# Side-chain substitutions in a nanobody against a bAvd-like protein

The starting design is a 117-residue nanobody (VHH) modelled against a helical surface of a bAvd-like domain-containing protein from Bacteria candidate phyla.

Target sequence: MIHKIYELYKSFHDFLRLFPKSEKYSLGQKIENTILEILEFSLQAASASKQEKTALLKTTDIKLNLLKILIRLANEIKAIDNKKYLILQEKLQEIGKMIGGWMRYLN

Starting nanobody: QLQLVESGGGLVQAGGSMRLSCAASGSIIYDLVGWHRQAPGKQRELVAAIQELIAYYDDSVKGRFTISRDNTKNTVYLQMNSLKVEDTAVYYCARIRFTARAEKLYWGQGTQVTVSS

Computed backbone of the complex, before any changes:
């Protein structure tokens, strides 16, 4: 999970360099910060208690759904093309399934 | 098709230690790997799980059991210390592999652990 979030960040960071200037420091920065929050929560989960892990994973899932919305918006306003959008959505779906798998184990 | 092979089970006296191994035929580096156990007449229960840096232990084994992995050998270990008679069960390795479109659950055949007083 953590490595897949890292790869998502690396891919988005590369795409952010090509964002229109009008979106780079608004929508682009919000997406980047949200990915970093997800990474931080995943690292906290590594040493957390069962209850803390469950809460962190639930928060991470909500933030991941926010990312899906923001990345769709970035595509709709043409800050990222369809190829970049599909690359990011595939990574988001994979991470989402990993979160779901852990939540089922901890439930 | 991916195979999971458990080993290291057997007979041990209470208070003793044992290490179980779960060898996979392919990479496990990003998979959720769990050890489950089933005692006679009981339901299968999750004992411990690991994915990357994230680990979980059931309260009944916390502090006594340690889950770990060796990615170069595609193997997950369960170190079991301070064994109790109630730890007697068939221990199963399980693996969940994730893709963007699916999650696939694989089970090993199980290994017997018997703890005698």
């Amino acid at each position: 999970m953590i490595h897949k979030i890292y790869e998502l960040y690396k891919s988005f960071h590369d795409f952010l360099r090509l964002f229109p200037k009008s979106e780079k420091y608004s929508l682009g920065q919000k997406i980047e910060n949200t990915i970093l929050e997800i990474l931080e929560f995943s690292l906290q989960a590594a040493s957390a208690s069962k209850q803390e892990k469950t809460a962190l994973l639930k928060t991470t899932d909500i933030k991941l759904n926010l990312l899906k919305i923001l990345i769709r918006l970035a595509n709709e306003i043409k800050a990222i093309d369809n190829k970049k959008y599909l690359i990011l959505q595939e990574k988001l779906q994979e991470i989402g399934k990993m979160i779901g798998g852990w939540m089922r184990y901890l439930n | 098709q991916l195979q999971l092979v458990e080993s290291g089970g057997g007979l041990v006296q209470a208070g003793g230690s044992m290490r179980l191994s779960c060898a996979a035929s392919g990479s496990i580096i990003y998979d959720l790997v769990g050890w489950h156990r089933q005692a006679p007449g009981k339901q299968r229960e999750l004992v411990a799980a690991i994915q990357e840096l994230i680990a979980y232990y059931d309260d009944s084994v916390k502090g006594r059991f340690t889950i770990s992995r060796d990615n170069t050998k595609n193997t997950v270990y369960l170190q079991m210390n301070s064994l109790k008679v109630e730890d007697t069960a068939v221990y199963y390795c399980a693996r969940i592999r994730f893709t963007a479109r699916a999650e696939k659950l694989y089970w090993g055949q199980g290994t017997q652990v018997t703890v005698s007083s």

Residues are numbered sequentially along each chain, not by an antibody scheme. All structures and mutational effects described here come from computation, and none has been measured experimentally.

The nanobody gathers Leu32, Ala49 and neighboring CDR2 and framework side chains around the target's Trp102 and Tyr105. Its Tyr30 in CDR1 and Glu52 in CDR2 meet the target's N-terminal residues. In CDR3, Phe98 lies across target Lys97, Met98 and Gly101, while Glu103 forms a salt bridge with target Arg104. Each mutant is made from, and compared with, the best design so far, called the baseline.

## E52Y

Predicted affinity decreases sharply with E52Y. The nanobody's Glu52 rests against target Met1, Ile2 and His3 and hydrogen-bonds to their backbone, whereas the tyrosine mutant cannot be placed reliably on the target. A phenol probably cannot replace a carboxylate that accepts bonds from neighboring backbone amides.

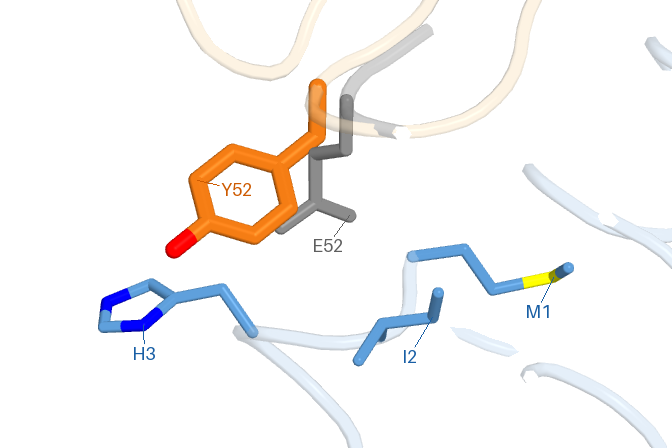
The E52Y site, with the old side chain in gray, the new one in orange and target Met1, Ile2 and His3 in blue. Only one of the repeated predictions is pictured each time, with dashes for its possible hydrogen bonds; the text follows the consensus of the predictions, so the two can differ.

## T99E

T99E, in CDR3, is computed to be strongly unfavorable. The original threonine only grazes target Glu94 and Lys97, yet the mutant yields no dependable model of the complex. Such slight contacts do not explain so large an effect.

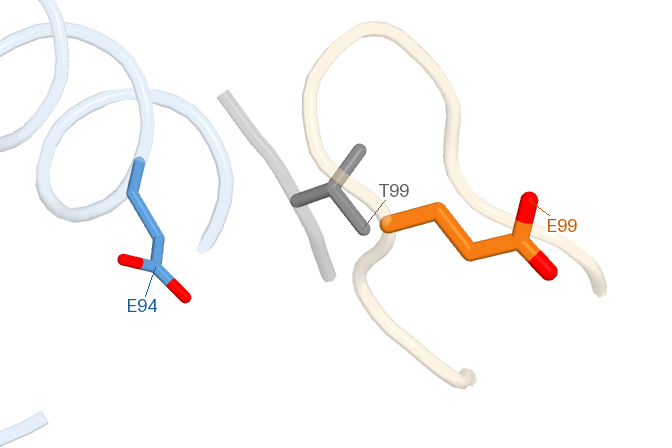
T99E shown beside target Glu94.

## A55I

The CDR2 mutation A55I is computed to be favorable and enters the baseline. Nanobody residue 55 keeps its backbone hydrogen bond to target Lys53 and adds one to the backbone of target Ala46. Because the gain involves the main chain, the branched isoleucine may act by settling the loop into a suitable shape.

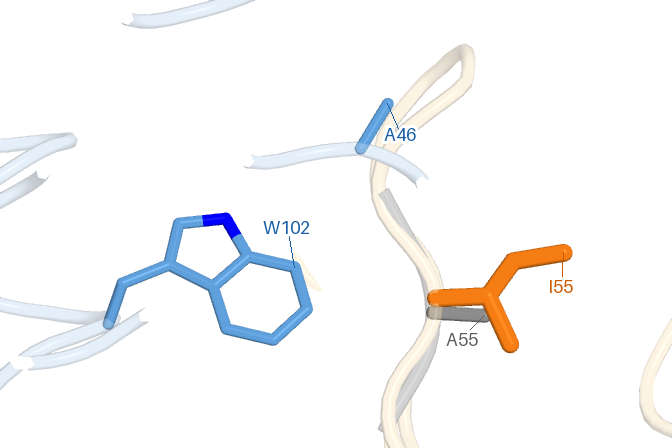
A55I with target Ala46 and Trp102.

## A102Y

Predicted affinity is essentially unchanged by A102Y, which is not retained. Alanine and tyrosine at this CDR3 position both make only marginal contact with target Lys97, suggesting that the ring finds room but no useful partner.

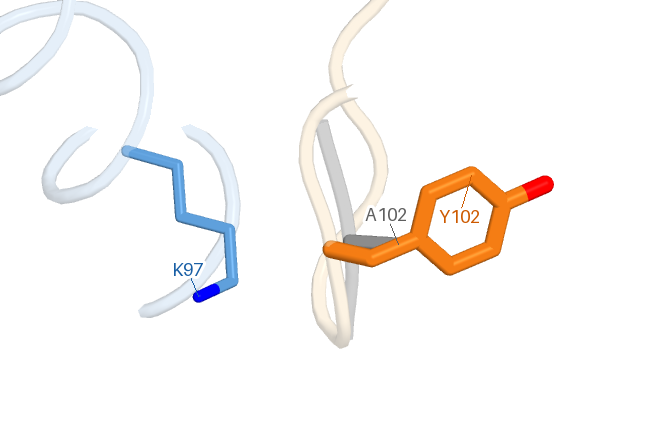
A102Y near target Lys97.

## L32M

L32M, in CDR1, decreases predicted affinity. Methionine still contacts target Trp102 and Tyr105, but nanobody Tyr30 loses its hydrogen bond to target His3 and its contact with Lys4. A hydrogen bond that the baseline makes from framework His36 to target Tyr105 also disappears. The shape of leucine may therefore help align the surrounding interface.

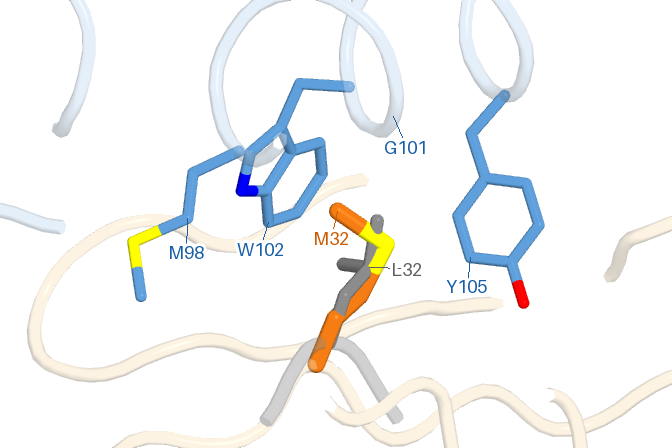
L32M among target Met98, Gly101, Trp102 and Tyr105.

## T99D

A large decrease in predicted affinity follows T99D. Like threonine, aspartate scarcely reaches target Glu94 and Lys97. The losses occur elsewhere: nanobody Tyr30 leaves target Lys4, and nanobody His36 no longer hydrogen-bonds to target Tyr105, which may reflect a small shift in how the nanobody sits.

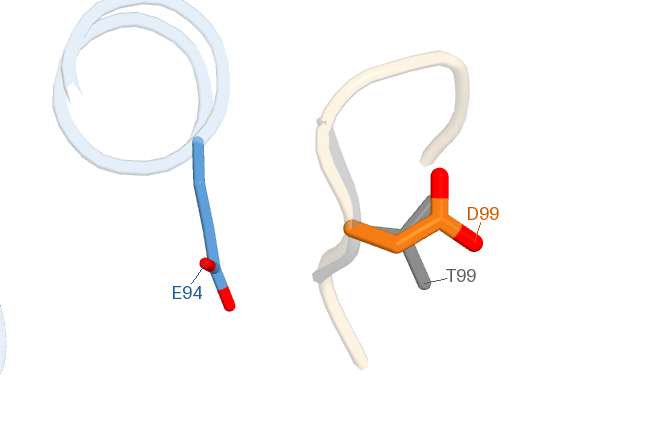
T99D shown with target Glu94.

## T99N

T99N is computed to be strongly unfavorable, although the faint contacts with target Glu94 and Lys97 persist. Since asparagine is neutral, negative charge alone cannot account for the results at nanobody position 99. Glutamate, aspartate and asparagine all lack threonine's β-branch, which may support the conformation of CDR3, though the contacts do not establish this.

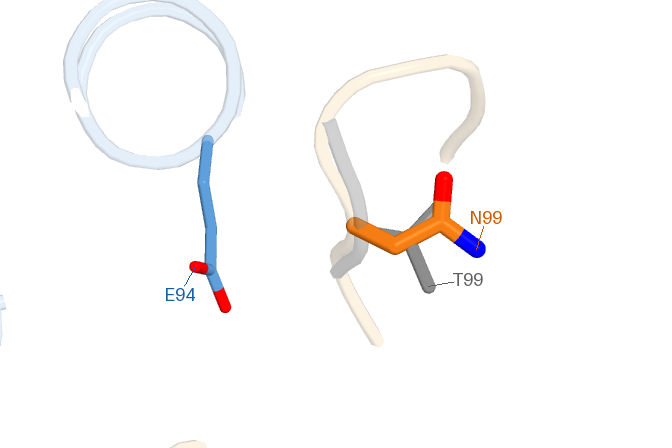
T99N alongside target Glu94.

## I50Y

With I50Y, predicted affinity decreases. Either side chain at this CDR2 position only brushes target Trp102, but the mutant loses the contact between nanobody Tyr30 and target Lys4. The effect is plausibly indirect, with the larger ring disturbing the nanobody's own packing.

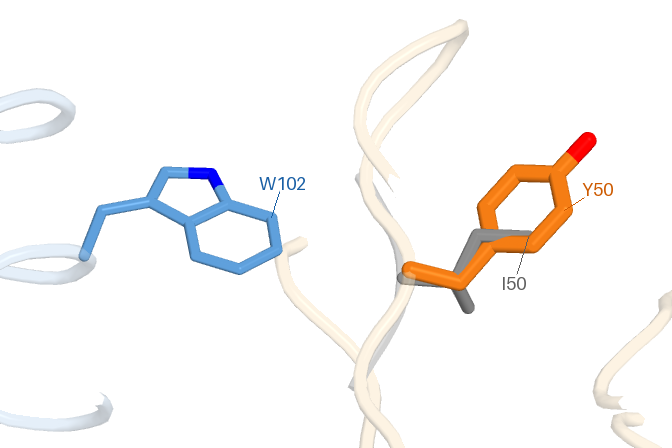
I50Y near target Trp102.

## E52Y in the A55I background

Made on the baseline containing A55I, E52Y is again computed to be strongly unfavorable. Here the tyrosine can be placed against target His3, but glutamate's hydrogen bonds to the backbone of Met1, Ile2 and His3 are gone. New contacts from nanobody Ile54 to target Met1 and from nanobody Tyr56 to target Lys53 do not compensate.

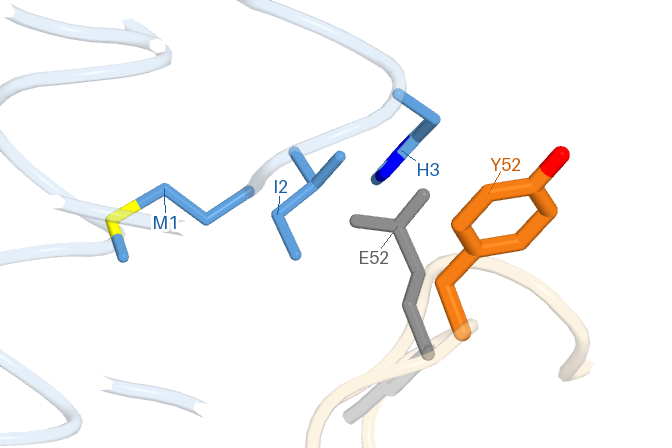
E52Y with target Met1, Ile2 and His3.

## Y30F+L32G

Predicted affinity decreases greatly for Y30F+L32G, and no reliable bound arrangement emerges. Y30F removes the hydroxyl from a residue that hydrogen-bonds to target His3, while L32G deletes the side chain lying against target Trp102 and Tyr105. Either loss could contribute, and this mutant does not separate them.

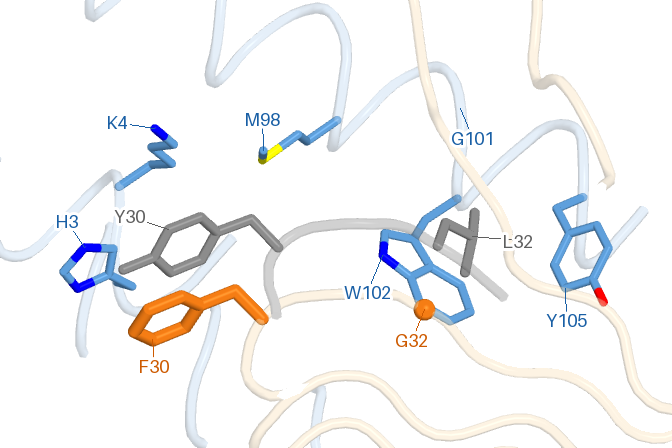
Y30F+L32G with target His3, Lys4, Met98, Gly101, Trp102 and Tyr105.

## L32S

L32S is computed to be highly unfavorable, and the mutant's position on the target is uncertain. A small, polar serine is unlikely to cover the rings of target Trp102 and Tyr105 as leucine does. Together with L32M, this suggests that the site needs both hydrophobic bulk and a particular shape.

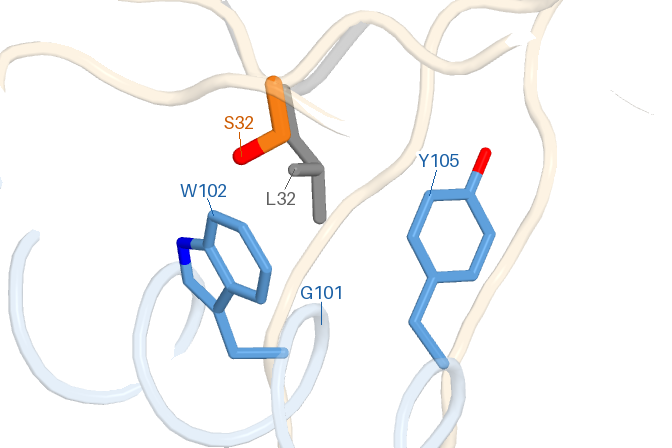
The L32S mutant laid onto the baseline pose, with target Gly101, Trp102 and Tyr105.

## E52W

E52W brings a steep decrease in predicted affinity. Tryptophan lies against target Ile2 and His3, and nanobody Ile54 gains contact with target Met1, but the hydrogen bonds to the target's N-terminal backbone are lost. As with tyrosine, aromatic surface appears a poor exchange for the carboxylate.

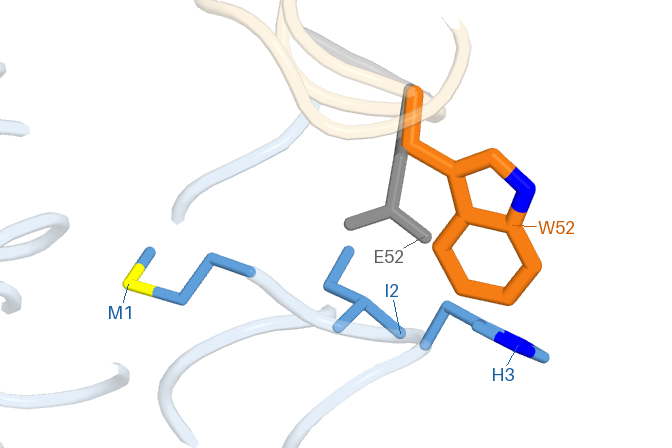
E52W beside target Met1, Ile2 and His3.

## E52T+Y56I

The CDR2 pair E52T+Y56I is computed to be strongly unfavorable and gives no trustworthy complex. Threonine is probably too short to reproduce glutamate's bonds to the target backbone, while isoleucine replaces a ring that contacts target Lys50, Trp102 and Leu106. The other results at position 52 cast suspicion on E52T, but neither mutation is tested alone.

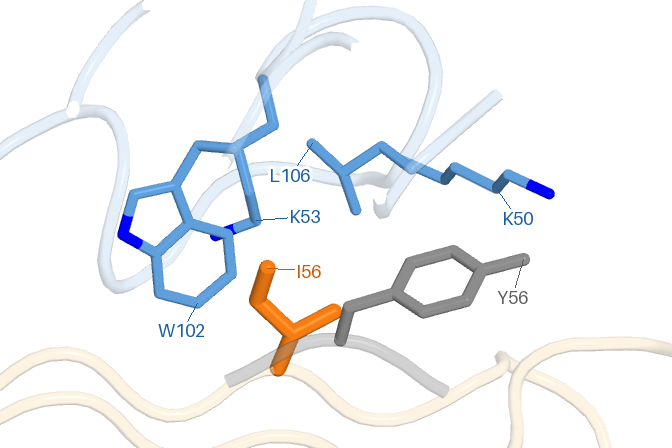
The Y56I mutation with target Lys50, Lys53, Trp102 and Leu106.

## I54M+T99D

For I54M+T99D, predicted affinity decreases markedly. At nanobody position 54, methionine keeps isoleucine's contacts with target Ala46 and Trp102 and trades Ile2 for Met1 and Ala45. The aspartate only skims target Lys97. Elsewhere, nanobody Tyr30 and Ala100 part from target Lys4 and Glu90, respectively, and nanobody His36 loses its hydrogen bond to target Tyr105. Because T99D carries a large penalty alone, the effect of I54M remains unresolved.

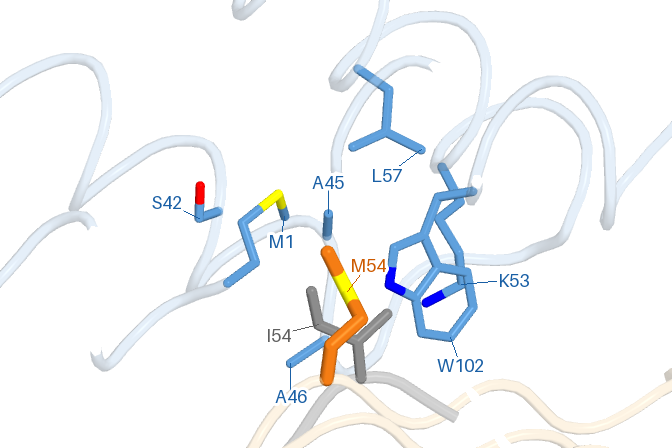
I54M among target Met1, Ser42, Ala45, Ala46, Lys53, Leu57 and Trp102.

## F98M

F98M is computed to be very unfavorable. The nanobody's phenylalanine covers target Lys97, Met98 and Gly101, whereas the methionine mutant has no well-defined placement. Glycine leaves a shallow hollow on a helix surface, which a flat, rigid ring may fill better than a flexible chain.

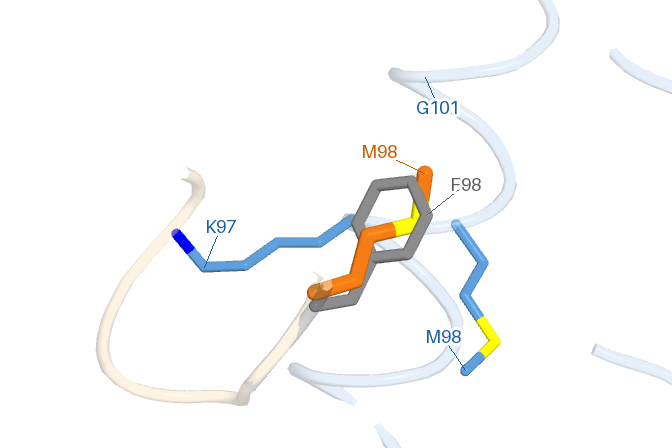
F98M with target Lys97, Met98 and Gly101.

## I96R

Predicted affinity increases with I96R, which joins A55I in the baseline. Arginine at this CDR3 position preserves isoleucine's contact with target Tyr105, although it brings a positive charge close to target Arg104. Its long chain and polar tip may suit the tyrosine well enough to outweigh that repulsion, but the contacts alone do not explain the gain.

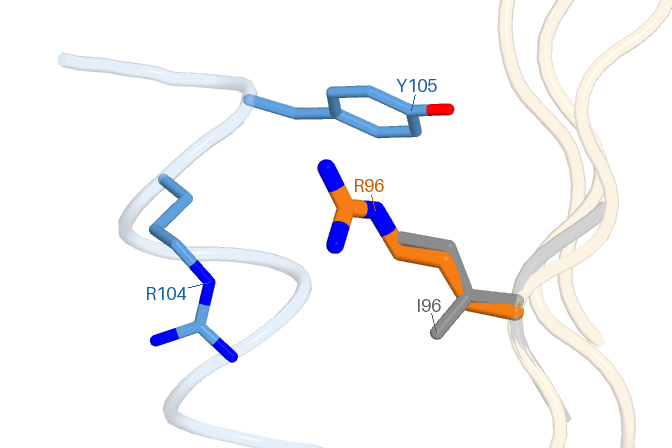
I96R beside target Arg104 and Tyr105.

## I29F+Y56L

I29F+Y56L is computed to be favorable, and both mutations are carried forward. In CDR1, phenylalanine reaches target His3, where isoleucine had no consistent target contact. In CDR2, leucine retains tyrosine's contacts with target Lys50, Trp102 and Leu106 and adds Lys53 and Tyr105.

The backbone bond from nanobody Ile55 to target Ala46, absent from the preceding baseline's model, reappears, while nanobody Tyr30 loses its hydrogen bond to target His3. Broader packing probably underlies the gain, which cannot be assigned to either mutation alone.

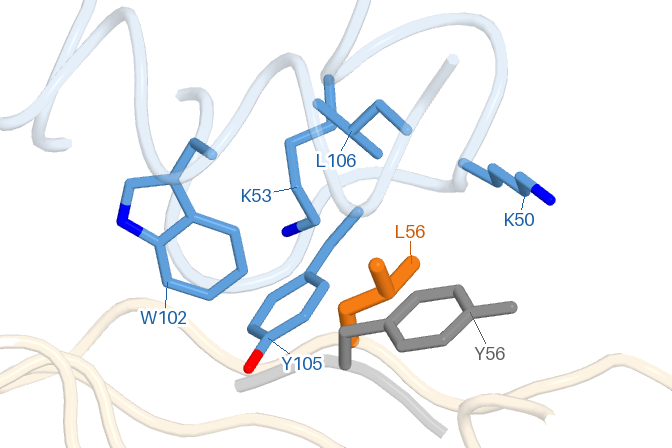
Y56L among target Lys50, Lys53, Trp102, Tyr105 and Leu106.

## L32F+R101P

L32F+R101P sharply decreases predicted affinity and leaves the binding geometry unresolved. In the baseline, nanobody Leu32 fits against target Gly101, Trp102 and Tyr105, while nanobody Arg101 hardly meets target Lys97. Phenylalanine could crowd the former site, or proline could distort CDR3, and the two possibilities cannot be distinguished here.

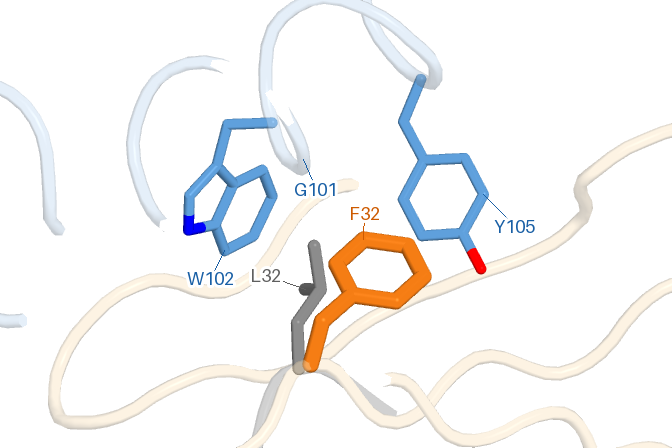
L32F, with the mutant laid onto the baseline pose, beside target Gly101, Trp102 and Tyr105.

## R101Y

R101Y is computed to be roughly neutral, so the baseline stands. Whereas arginine merely grazes target Lys97, tyrosine rests against target Glu90 and hydrogen-bonds to it. The backbone bond between nanobody Ile55 and target Ala46 is lost, however, which may offset the new interaction.

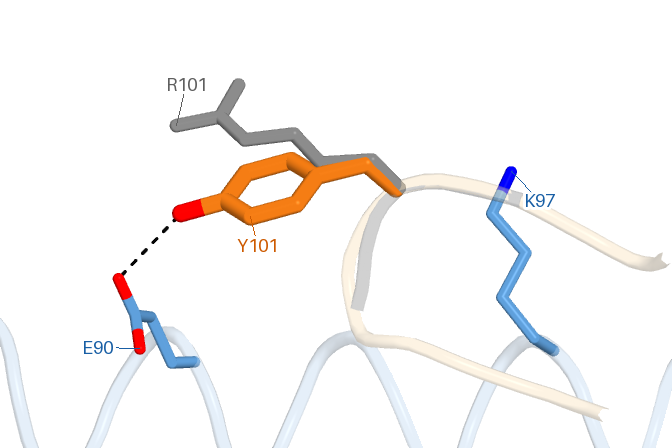
R101Y with target Glu90 and Lys97.

## I29F+A55I+Y56L+I96R

The best design in the series carries I29F+A55I+Y56L+I96R. Its predicted affinity is far higher than that of the starting design, and its interface is modelled with confidence. In this model, nanobody Arg96 also hydrogen-bonds to target Tyr105.

Final nanobody: QLQLVESGGGLVQAGGSMRLSCAASGSIFYDLVGWHRQAPGKQRELVAAIQELIILYDDSVKGRFTISRDNTKNTVYLQMNSLKVEDTAVYYCARRRFTARAEKLYWGQGTQVTVSS

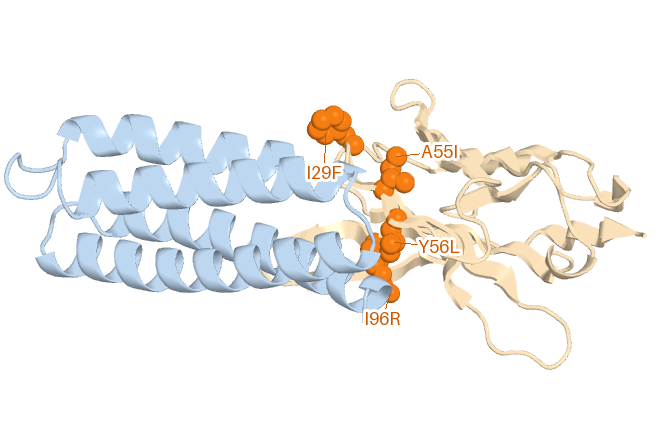
The whole final complex, with the target in pale blue, the nanobody in pale orange and the side chains changed by I29F+A55I+Y56L+I96R as orange spheres.

## What the predictions favor

The predictions favor a binder that surrounds the target's Trp102 and Tyr105 with closely fitting, largely hydrophobic side chains. Nanobody Leu32, Leu46, Ala49, Ile54 and Leu56 supply this surface alongside His36, with Gln51 and Arg96 adding hydrogen bonds. At the target's N-terminus, they favor glutamate at binder position 52 to engage the backbone, with aromatic residues at 29 and 30 against target His3. They also favor phenylalanine at binder position 98 over target Gly101, and isoleucine at 55, where the main chain bonds to target Ala46 and Lys53.

The computed results argue against aromatic replacements for the binder's Glu52, serine or methionine in place of Leu32, methionine in place of Phe98 and tyrosine in place of Ile50. Its Thr99 is best retained despite minimal contact, since acidic and amide replacements alike greatly decrease predicted affinity. Binder positions 101 and 102 each tolerate tyrosine, but with no predicted benefit.